# Redesigning a nanobody against Regulator of ribonuclease activity B

The surface this nanobody covers on Regulator of ribonuclease activity B includes one face of a helix, neighboring β-strands and a short loop. At the outset it also reaches the target's C-terminal tail. All structures and binding effects described here are computed, and none comes from a laboratory measurement.

Target sequence: MKDQILLAQQDTQTIIEELLDDGSDPHALYLIEHHISSENFDNLEKVAVEAYKLGYEATDPDEDVDDAGNVVIGFDIVSEVPLDAELINAQIAQIITLTEQFGVNYDGWGTYYEDGSDELYDENQETETIH

Starting nanobody: QVQLVESGGGLVQAGGSLRLSCAASGLTFRNRIMGWFRQAPGKEREFVAAITSDGSTNYADSVKGRFTISRDNSKNTQYLQMNSLKPEDTAVYYCAADPRVGGSSFFRFDYWGQGTQVTVSS

This is the structural model for those sequences.
Amino acid sequence: MKDQILLAQQDTQTIIEELLDDGSDPHALYLIEHHISSENFDNLEKVAVEAYKLGYEATDPDEDVDDAGNVVIGFDIVSEVPLDAELINAQIAQIITLTEQFGVNYDGWGTYYEDGSDELYDENQETETIH
Amino acid sequence: QVQLVESGGGLVQAGGSLRLSCAASGLTFRNRIMGWFRQAPGKEREFVAAITSDGSTNYADSVKGRFTISRDNSKNTQYLQMNSLKPEDTAVYYCAADPRVGGSSFFRFDYWGQGTQVTVSS
């Protein structure tokens, strides 16, 4: 667990610098998406409940089938925050702690380039996902 | 404006090789997950290969050992080397990208190219 948190945190500052080098707005709020997954939906729900208490939201679950034919369910634990490495790293530690407590996978985090456009996530958007 | 453009498709005999390229504009590949999908006539689009920001690769079972995905960040281009081609590999091949920046093992391909036709004759 402790090693997993440190590994997940090690690249945050570099990712932020690369976003800014690509012209992303340093003063925008960023939708930070932490992806969690499990074959056991009940355990995912327990993480979502605890994350809600901490001020996060959760996206609708997706289903997929892994290479072994197992159904894998996942969703994002999300927040809108300033682009701040300490804040994001605190979220990483907090979410990984919950995923370890309830025995689900932490699949990492991502965010979106922000250049002043109003393009938001569209629920009708078709997406291909791979675990 | 993001644009992904595939090239390198064509007609090849079974057992032959092709290399597909995908060049991007409006999107830098360096920190993103890129991939290839294919769609044969009358079939659903299927995953072929992906490469992560750190260079790790994933392949569909049907292409493992025959196809190699790679990336050249200096040219903002990814490649799919296809060896030992079979008639079953005949499809339109699509370049795809995950628009997110980050270190996720969960791939979400929202950006797509127009496709390039690959036809493998027996």
């Amino acid at each position: 667990m402790k090693d997993q948190i440190l590994l997940a945190q090690q690249d945050t500052q570099t990712i932020i610098e690369e976003l800014l080098d690509d012209g992303s707005d340093p003063h925008a709020l960023y939708l930070i998406e932490h992806h969690i997954s499990s074959e056991n939906f009940d355990n995912l729900e327990k993480v979502a409940v605890e994350a809600y208490k901490l001020g996060y939201e959760a996206t609708d679950p997706d289903e997929d089938v892994d290479d072994a034919g197992n159904v894998v369910i996942g969703f994002d634990i999300v927040s809108e925050v300033p682009l701040d490495a300490e804040l994001i790293n605190a979220q990483i530690a907090q979410i990984i702690t919950l995923t370890e407590q309830f025995g689900v996978n932490y699949d990492g985090w991502g965010t979106y380039y922000e250049d002043g456009s109003d393009e938001l996530y569209d629920e009708n958007q078709e997406t291909e996902t791979i675990h | 404006q993001v644009q992904l453009v595939e090239s390198g498709g064509g007609l090849v005999q079974a057992g032959g090789s092709l290399r597909l390229s995908c060049a991007a504009s409006g999107l830098t590949f360096r920190n993103r997950i890129m991939g290839w999908f294919r769609q044969a006539p009358g079939k659903e689009r299927e995953f072929v290969a992906a490469i992560t920001s750190d260079g790790s690769t994933n392949y569909a079972d049907s292409v493992k050992g025959r196809f190699t995905i790679s990336r050249d960040n200096s040219k903002n281009t990814q490649y799919l080397q296809m060896n030992s081609l079979k008639p079953e590999d005949t499809a339109v091949y699509y370049c795809a990208a995950d628009p997110r920046v980050g270190g996720s093992s969960f791939f979400r391909f929202d950006y797509w190219g127009q496709g390039t036709q690959v036809t493998v004759s027996s």

Residues are numbered sequentially along each chain, without an antibody numbering scheme. Each round substitutes residues in the template, the best nanobody so far, and is judged against it.

## Round 1: R100L/D110N

In the binder's CDR3, R100 forms a salt bridge with target E33 and rests against Y112, while D110 hydrogen-bonds to target T127. Would R100L/D110N be expected to raise or lower binding?

Prediction: Lower it, most likely. The variant has no reliable placement on the target. Leucine cannot pair with glutamate, a plausible cost, though D110N may contribute.

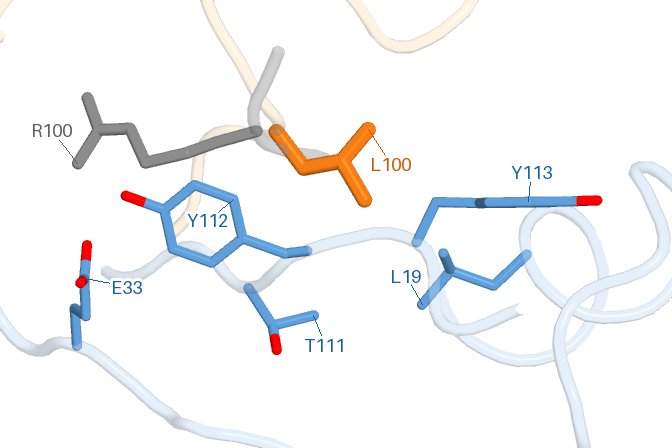
R100L overlaid on the template's pose near target E33 and Y112, with the old side chain gray, the new one orange and target residues blue. Dashes in these pictures mark polar contacts in a single prediction; only those that persist from model to model count as bonds in the text.

## Round 2: V101K/D110H

Binder V101 touches target L19 and makes a backbone hydrogen bond with T111; binder D110 bonds to target T127. Is V101K/D110H tolerated without loss of affinity?

Prediction: No, modelled affinity is lost. The binding geometry becomes uncertain. A long, charged lysine may suit the hydrophobic spot beside L19 poorly.

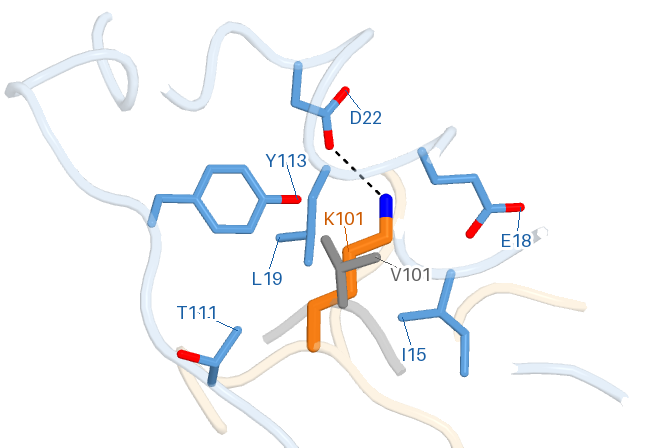
V101K near target I15, L19 and T111.

## Round 3: V101T/D110Y

The same binder residues change, valine beside target L19 and aspartate beside target T127. How does V101T/D110Y rate for binding?

Prediction: Harmful, most likely, and no dependable pose emerges. Threonine has valine's shape but is polar, hinting that hydrophobicity matters here. However, all three variants so far also remove D110, which could explain their losses.

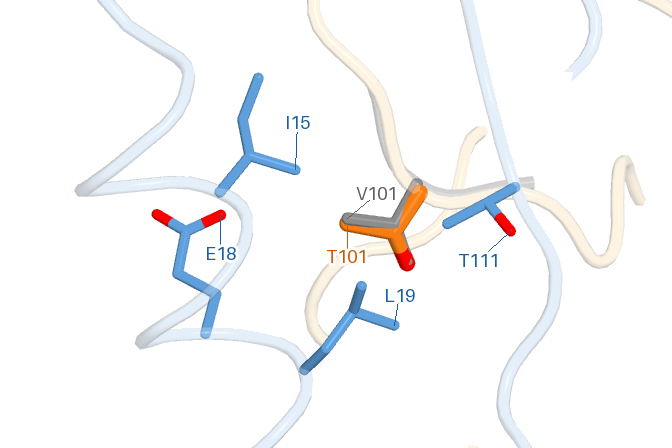
V101T near target I15, L19 and T111.

## Round 4: N31Y/G103R/F109L

N31, in the binder's CDR1, touches target E18. In CDR3, G103 and F109 make backbone hydrogen bonds with target W109 and E128, respectively. Does N31Y/G103R/F109L gain or lose affinity?

Prediction: It gains computed affinity and becomes the template. Y31 lies along the target helix over D11, T14, I15 and E18. R103 keeps the backbone bond, reaches target L7 and forms a salt bridge with D11. Binder S104 now meets target G108, while L109 only grazes E128 and binder R30 loses its salt bridge to target D22. Broader coverage of the helix probably outweighs these losses.

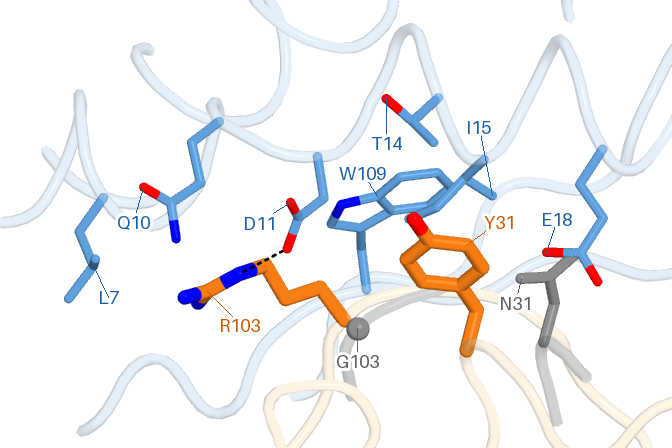
G103R and N31Y near target L7, D11, I15, E18 and W109.

## Round 5: P99K/V101G

Binder P99 rests against target Y112, and V101 now contacts target I15, L19 and T111. Is P99K/V101G expected to enhance or reduce affinity?

Prediction: Expected to reduce it sharply, with no trustworthy pose. Glycine removes the hydrophobic side chain, and both substitutions may loosen CDR3.

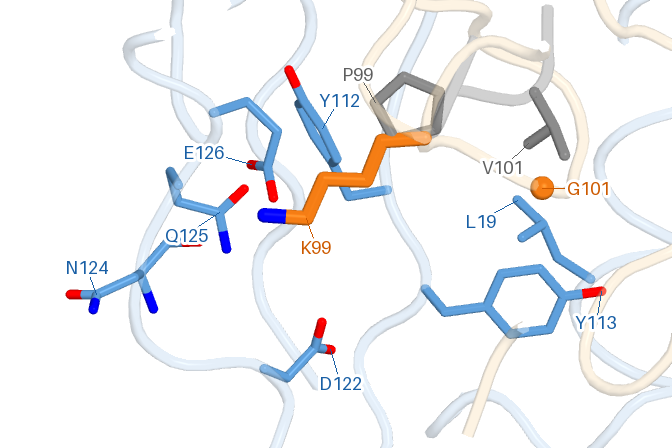
V101G and P99K overlaid on the template's pose near target L19 and Y112.

## Round 6: M34V/F107D

Binder M34, in CDR1, has no consistent target contact, and F107 only brushes I130 in the target's tail. Would M34V/F107D be expected to raise or lower binding?

Prediction: Raise it, most likely, so both are carried forward. Neither new residue holds a steady contact, and binder V101 loses its side-chain contact with target T111. The contacts do not explain the gain.

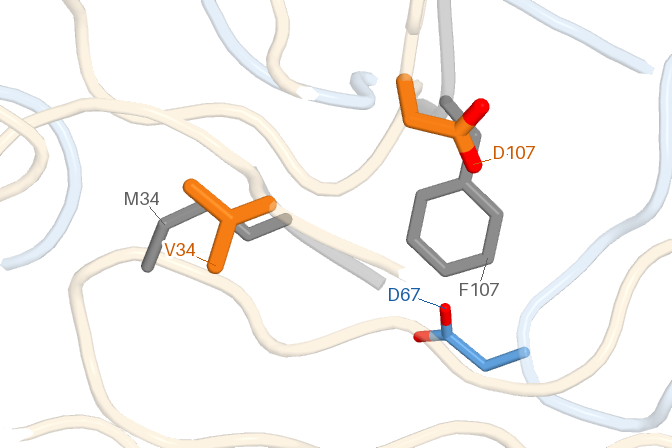
F107D and M34V, with target D67.

## Round 7: Y31Q/R100K/S105F

Binder Y31 covers the target helix, R100 pairs with target E33, and S105 hydrogen-bonds to the backbone of target D107. Is Y31Q/R100K/S105F tolerated without loss of affinity?

Prediction: No, much of the modelled affinity is lost, and the placement is unreliable. Lysine preserves the charge but not arginine's broad hydrogen-bonding group, and phenylalanine may crowd the strand. Any of the three could be responsible.

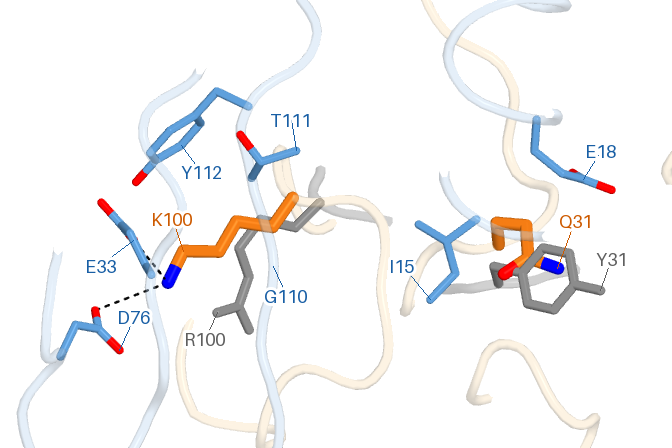
R100K and Y31Q near target I15, E18, E33 and Y112.

## Round 8: I33A/S56T

Neither I33 in the binder's CDR1 nor S56 in CDR2 touches the target consistently. How does I33A/S56T rate for binding?

Prediction: Beneficial, most likely, and it becomes the template. Both positions remain out of steady contact, and binder V101 loses touch with target I15. An effect on loop shape is possible, but the contacts offer no explanation.

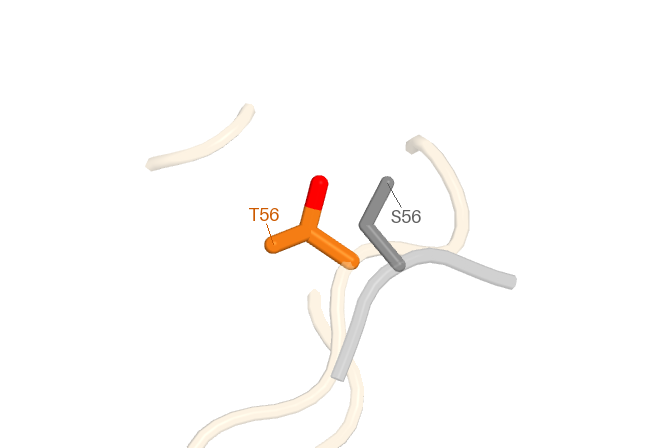
S56T, with no target residue close enough to draw.

## Round 9: R100P/F106Y

Binder R100 pairs with target E33 and lies against T111 and Y112; binder F106 leans on target H35. Does R100P/F106Y gain or lose affinity?

Prediction: It loses computed affinity heavily, and its pose is unresolved. Proline removes the charge and constrains the backbone, which probably matters more than tyrosine's added hydroxyl.

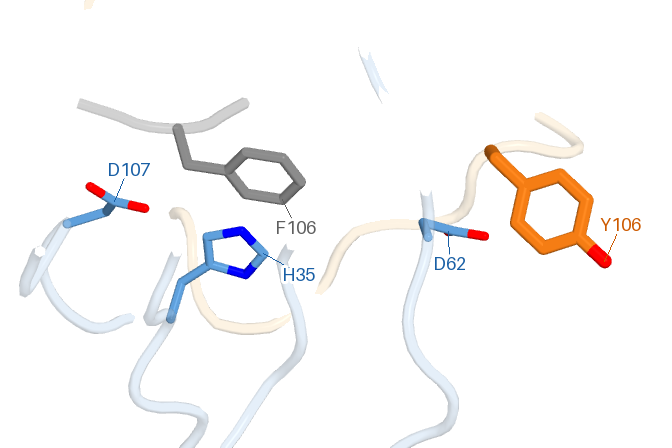
F106Y overlaid on the template's pose near target H35, D62 and D107.

## Round 10: Y31R/S104A

Binder Y31 lies over target D11, T14 and I15, while S104 sits against target G108. Is Y31R/S104A expected to enhance or reduce affinity?

Prediction: Expected to reduce it greatly. R31 forms salt bridges with target D11 and E18 and still touches I15, but A104 only skims the target strand from D107 to W109. Losing serine's close fit may be the cost; extra salt bridges do not guarantee a better design.

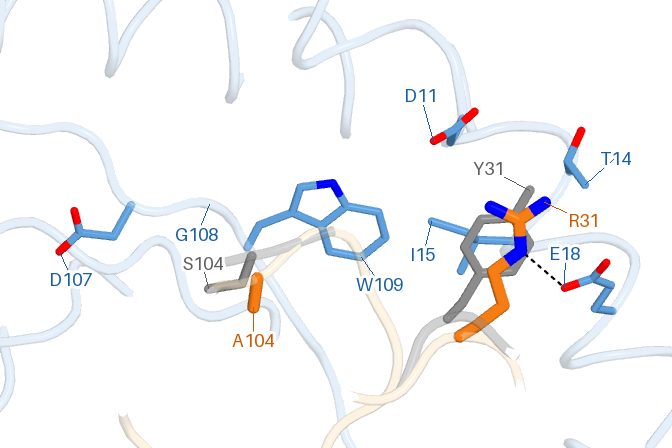
Y31R and S104A near target D11, E18, D107 and G108.

## Round 11: Y31W/F106L

Binder Y31 meets target D11, T14 and I15, and F106 meets target H35. Would Y31W/F106L be expected to raise or lower binding?

Prediction: Lower it, most likely by a wide margin. W31 keeps those helix contacts and adds a hydrogen bond to target E18, but L106 loses H35. Binder D107 now touches H35, and binder R100 gains target G110 and a salt bridge to D76. The lost ring contact or tryptophan's bulk may be to blame.

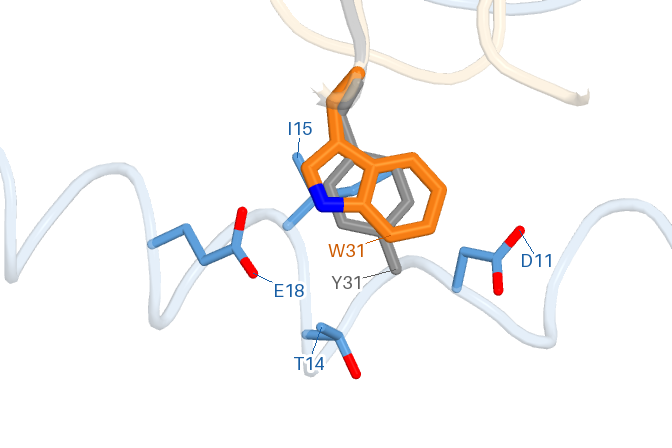
Y31W beside target D11, T14, I15 and E18.

## Round 12: R100N/F106S

Binder R100 holds the salt bridge to target E33, and F106 rests on target H35. Is R100N/F106S tolerated without loss of affinity?

Prediction: No, modelled affinity falls. N100 hydrogen-bonds to target E33 and the T111 backbone and touches G110 through Y112, while S106 still reaches H35. A neutral bond and a smaller side chain probably replace the original interactions only in part.

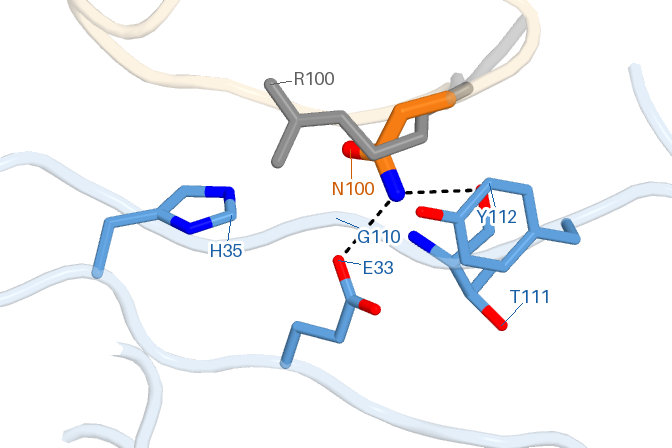
R100N near target E33, T111 and Y112.

## Round 13: P99D/R108K

Binder P99 touches target Y112. Binder R108 hydrogen-bonds to that tyrosine and forms salt bridges with target E33 and D76. How does P99D/R108K rate for binding?

Prediction: Very harmful, most likely, with no credible pose. Aspartate brings negative charge toward an acidic surface, and lysine may be unable to span all of arginine's partners.

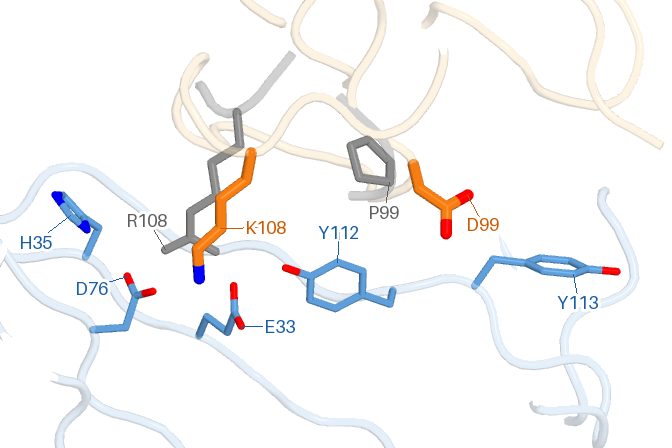
R108K and P99D overlaid on the template's pose near target E33, D76 and Y112.

## Round 14: R100K/S105G/R108Q

Binder R100 and R108 share target E33, R108 also pairs with D76, and binder S105 bonds to the backbone of target D107. Does R100K/S105G/R108Q gain or lose affinity?

Prediction: It loses a great deal of computed affinity. K100 bridges both acids, but Q108 has no lasting contact, G105 scarcely reaches target D107, and binder R103 loses a hydrogen bond to the backbone of target L7. One lysine apparently cannot make up for these losses.

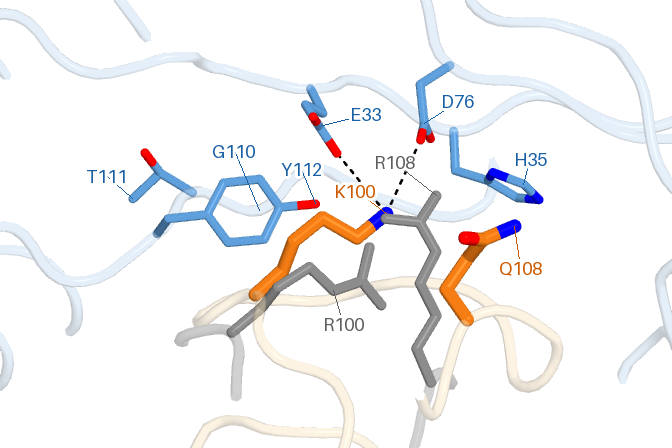
R100K and R108Q near target E33, D76 and Y112.

## Round 15: R30N/Y31N

In the binder's CDR1, R30 touches target E18, and Y31 covers D11, T14 and I15. Is R30N/Y31N expected to enhance or reduce affinity?

Prediction: Expected to enhance it, making this the template. Both asparagines hydrogen-bond to target E18, and N31 keeps the I15 contact. Paired polar bonds may suit this helix better than broad coverage. Position 31 is back to its starting residue, so tyrosine is not essential.

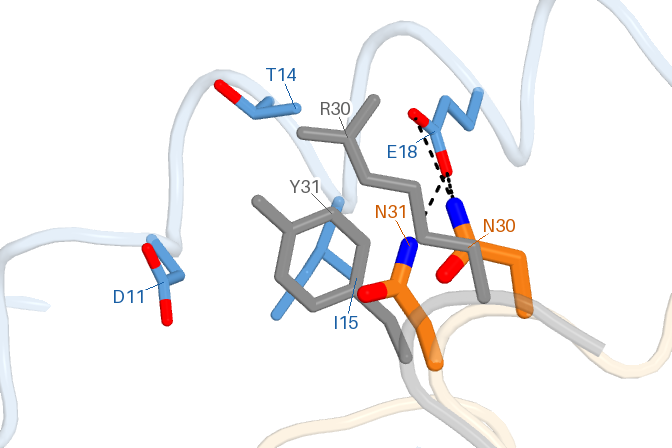
Y31N and R30N beside target D11, T14, I15 and E18.

## Round 16: R100K/S105K

Binder R100 pairs with target E33, and S105 makes two hydrogen bonds to the backbone of target D107. Would R100K/S105K be expected to raise or lower binding?

Prediction: Lower it, most likely by a lot. The binder shifts. K100 touches target G110 and Y112 without pairing with E33, K105 keeps only the backbone-to-backbone bond, and binder R108 loses both salt bridges. Binder V101 regains side-chain contact with target T111, but the disrupted charge network probably dominates.

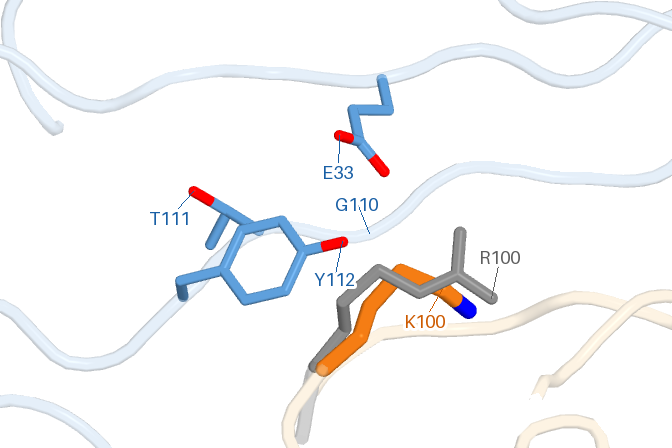
R100K near target E33, G110 and Y112.

## Round 17: R100H/S104K

Binder R100 pairs with target E33, while S104 sits against target G108 and bonds to the backbone of target D107. Is R100H/S104K tolerated without loss of affinity?

Prediction: No, modelled affinity drops steeply, and no convincing pose remains. Histidine is shorter and mostly neutral, and lysine may not fit against the strand.

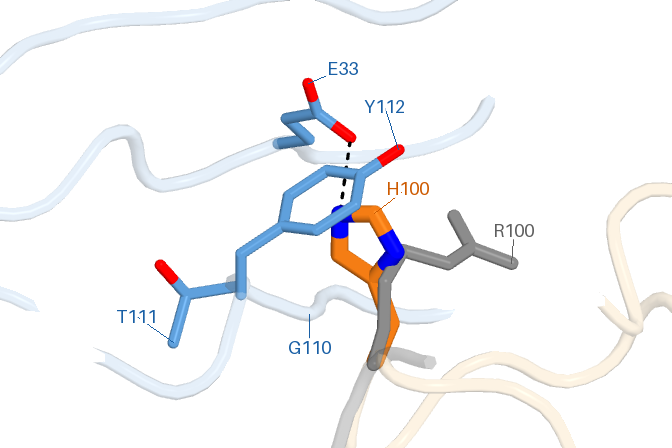
R100H near target E33, T111 and Y112.

## What this target wants from a binder

The best design comes from round 15. It carries R30N/I33A/M34V/S56T/G103R/F107D/F109L and is predicted to bind far better than the start, with a confidently modelled interface.

Final nanobody: QVQLVESGGGLVQAGGSLRLSCAASGLTFNNRAVGWFRQAPGKEREFVAAITSDGTTNYADSVKGRFTISRDNSKNTQYLQMNSLKPEDTAVYYCAADPRVGRSSFDRLDYWGQGTQVTVSS

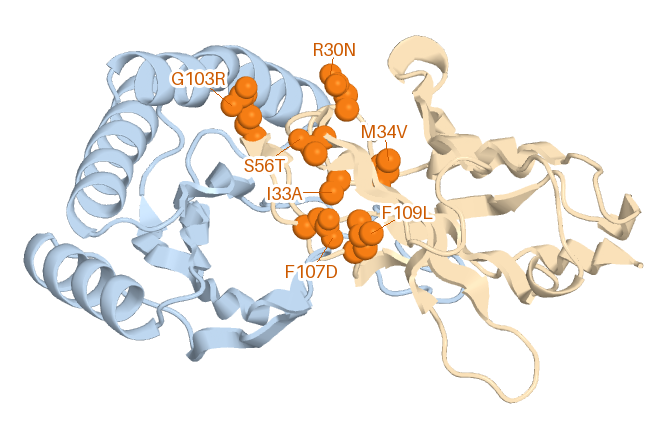
The final complex, with the target pale blue, the binder pale orange and side chains that differ from the start as orange spheres.

Because substitutions always come in groups, preferences at single positions are inferences. The predictions favor a CDR3 that meets the target's acids with arginines: R100 at E33, R108 at E33 and D76, and R103 at D11. Binder V101, R103 and S105 make backbone bonds with target T111, W109 and D107, respectively, with small serines favored at binder positions 104 and 105. Nonpolar contacts come from binder P99 against target Y112, V101 against I15 and L19, and F106 against H35.

In CDR1, the predictions favor short polar side chains, with N30 and N31 bonding to target E18 and T28 to target D22. The final interface does without the target's tail.

The predictions argue against replacing R100 or R108, even with lysine, putting polar residues or glycine at binder position 101, or giving up P99, F106 or the two serines. Positive charge alone does not appear sufficient on this acidic target; its shape and placement seem to matter too.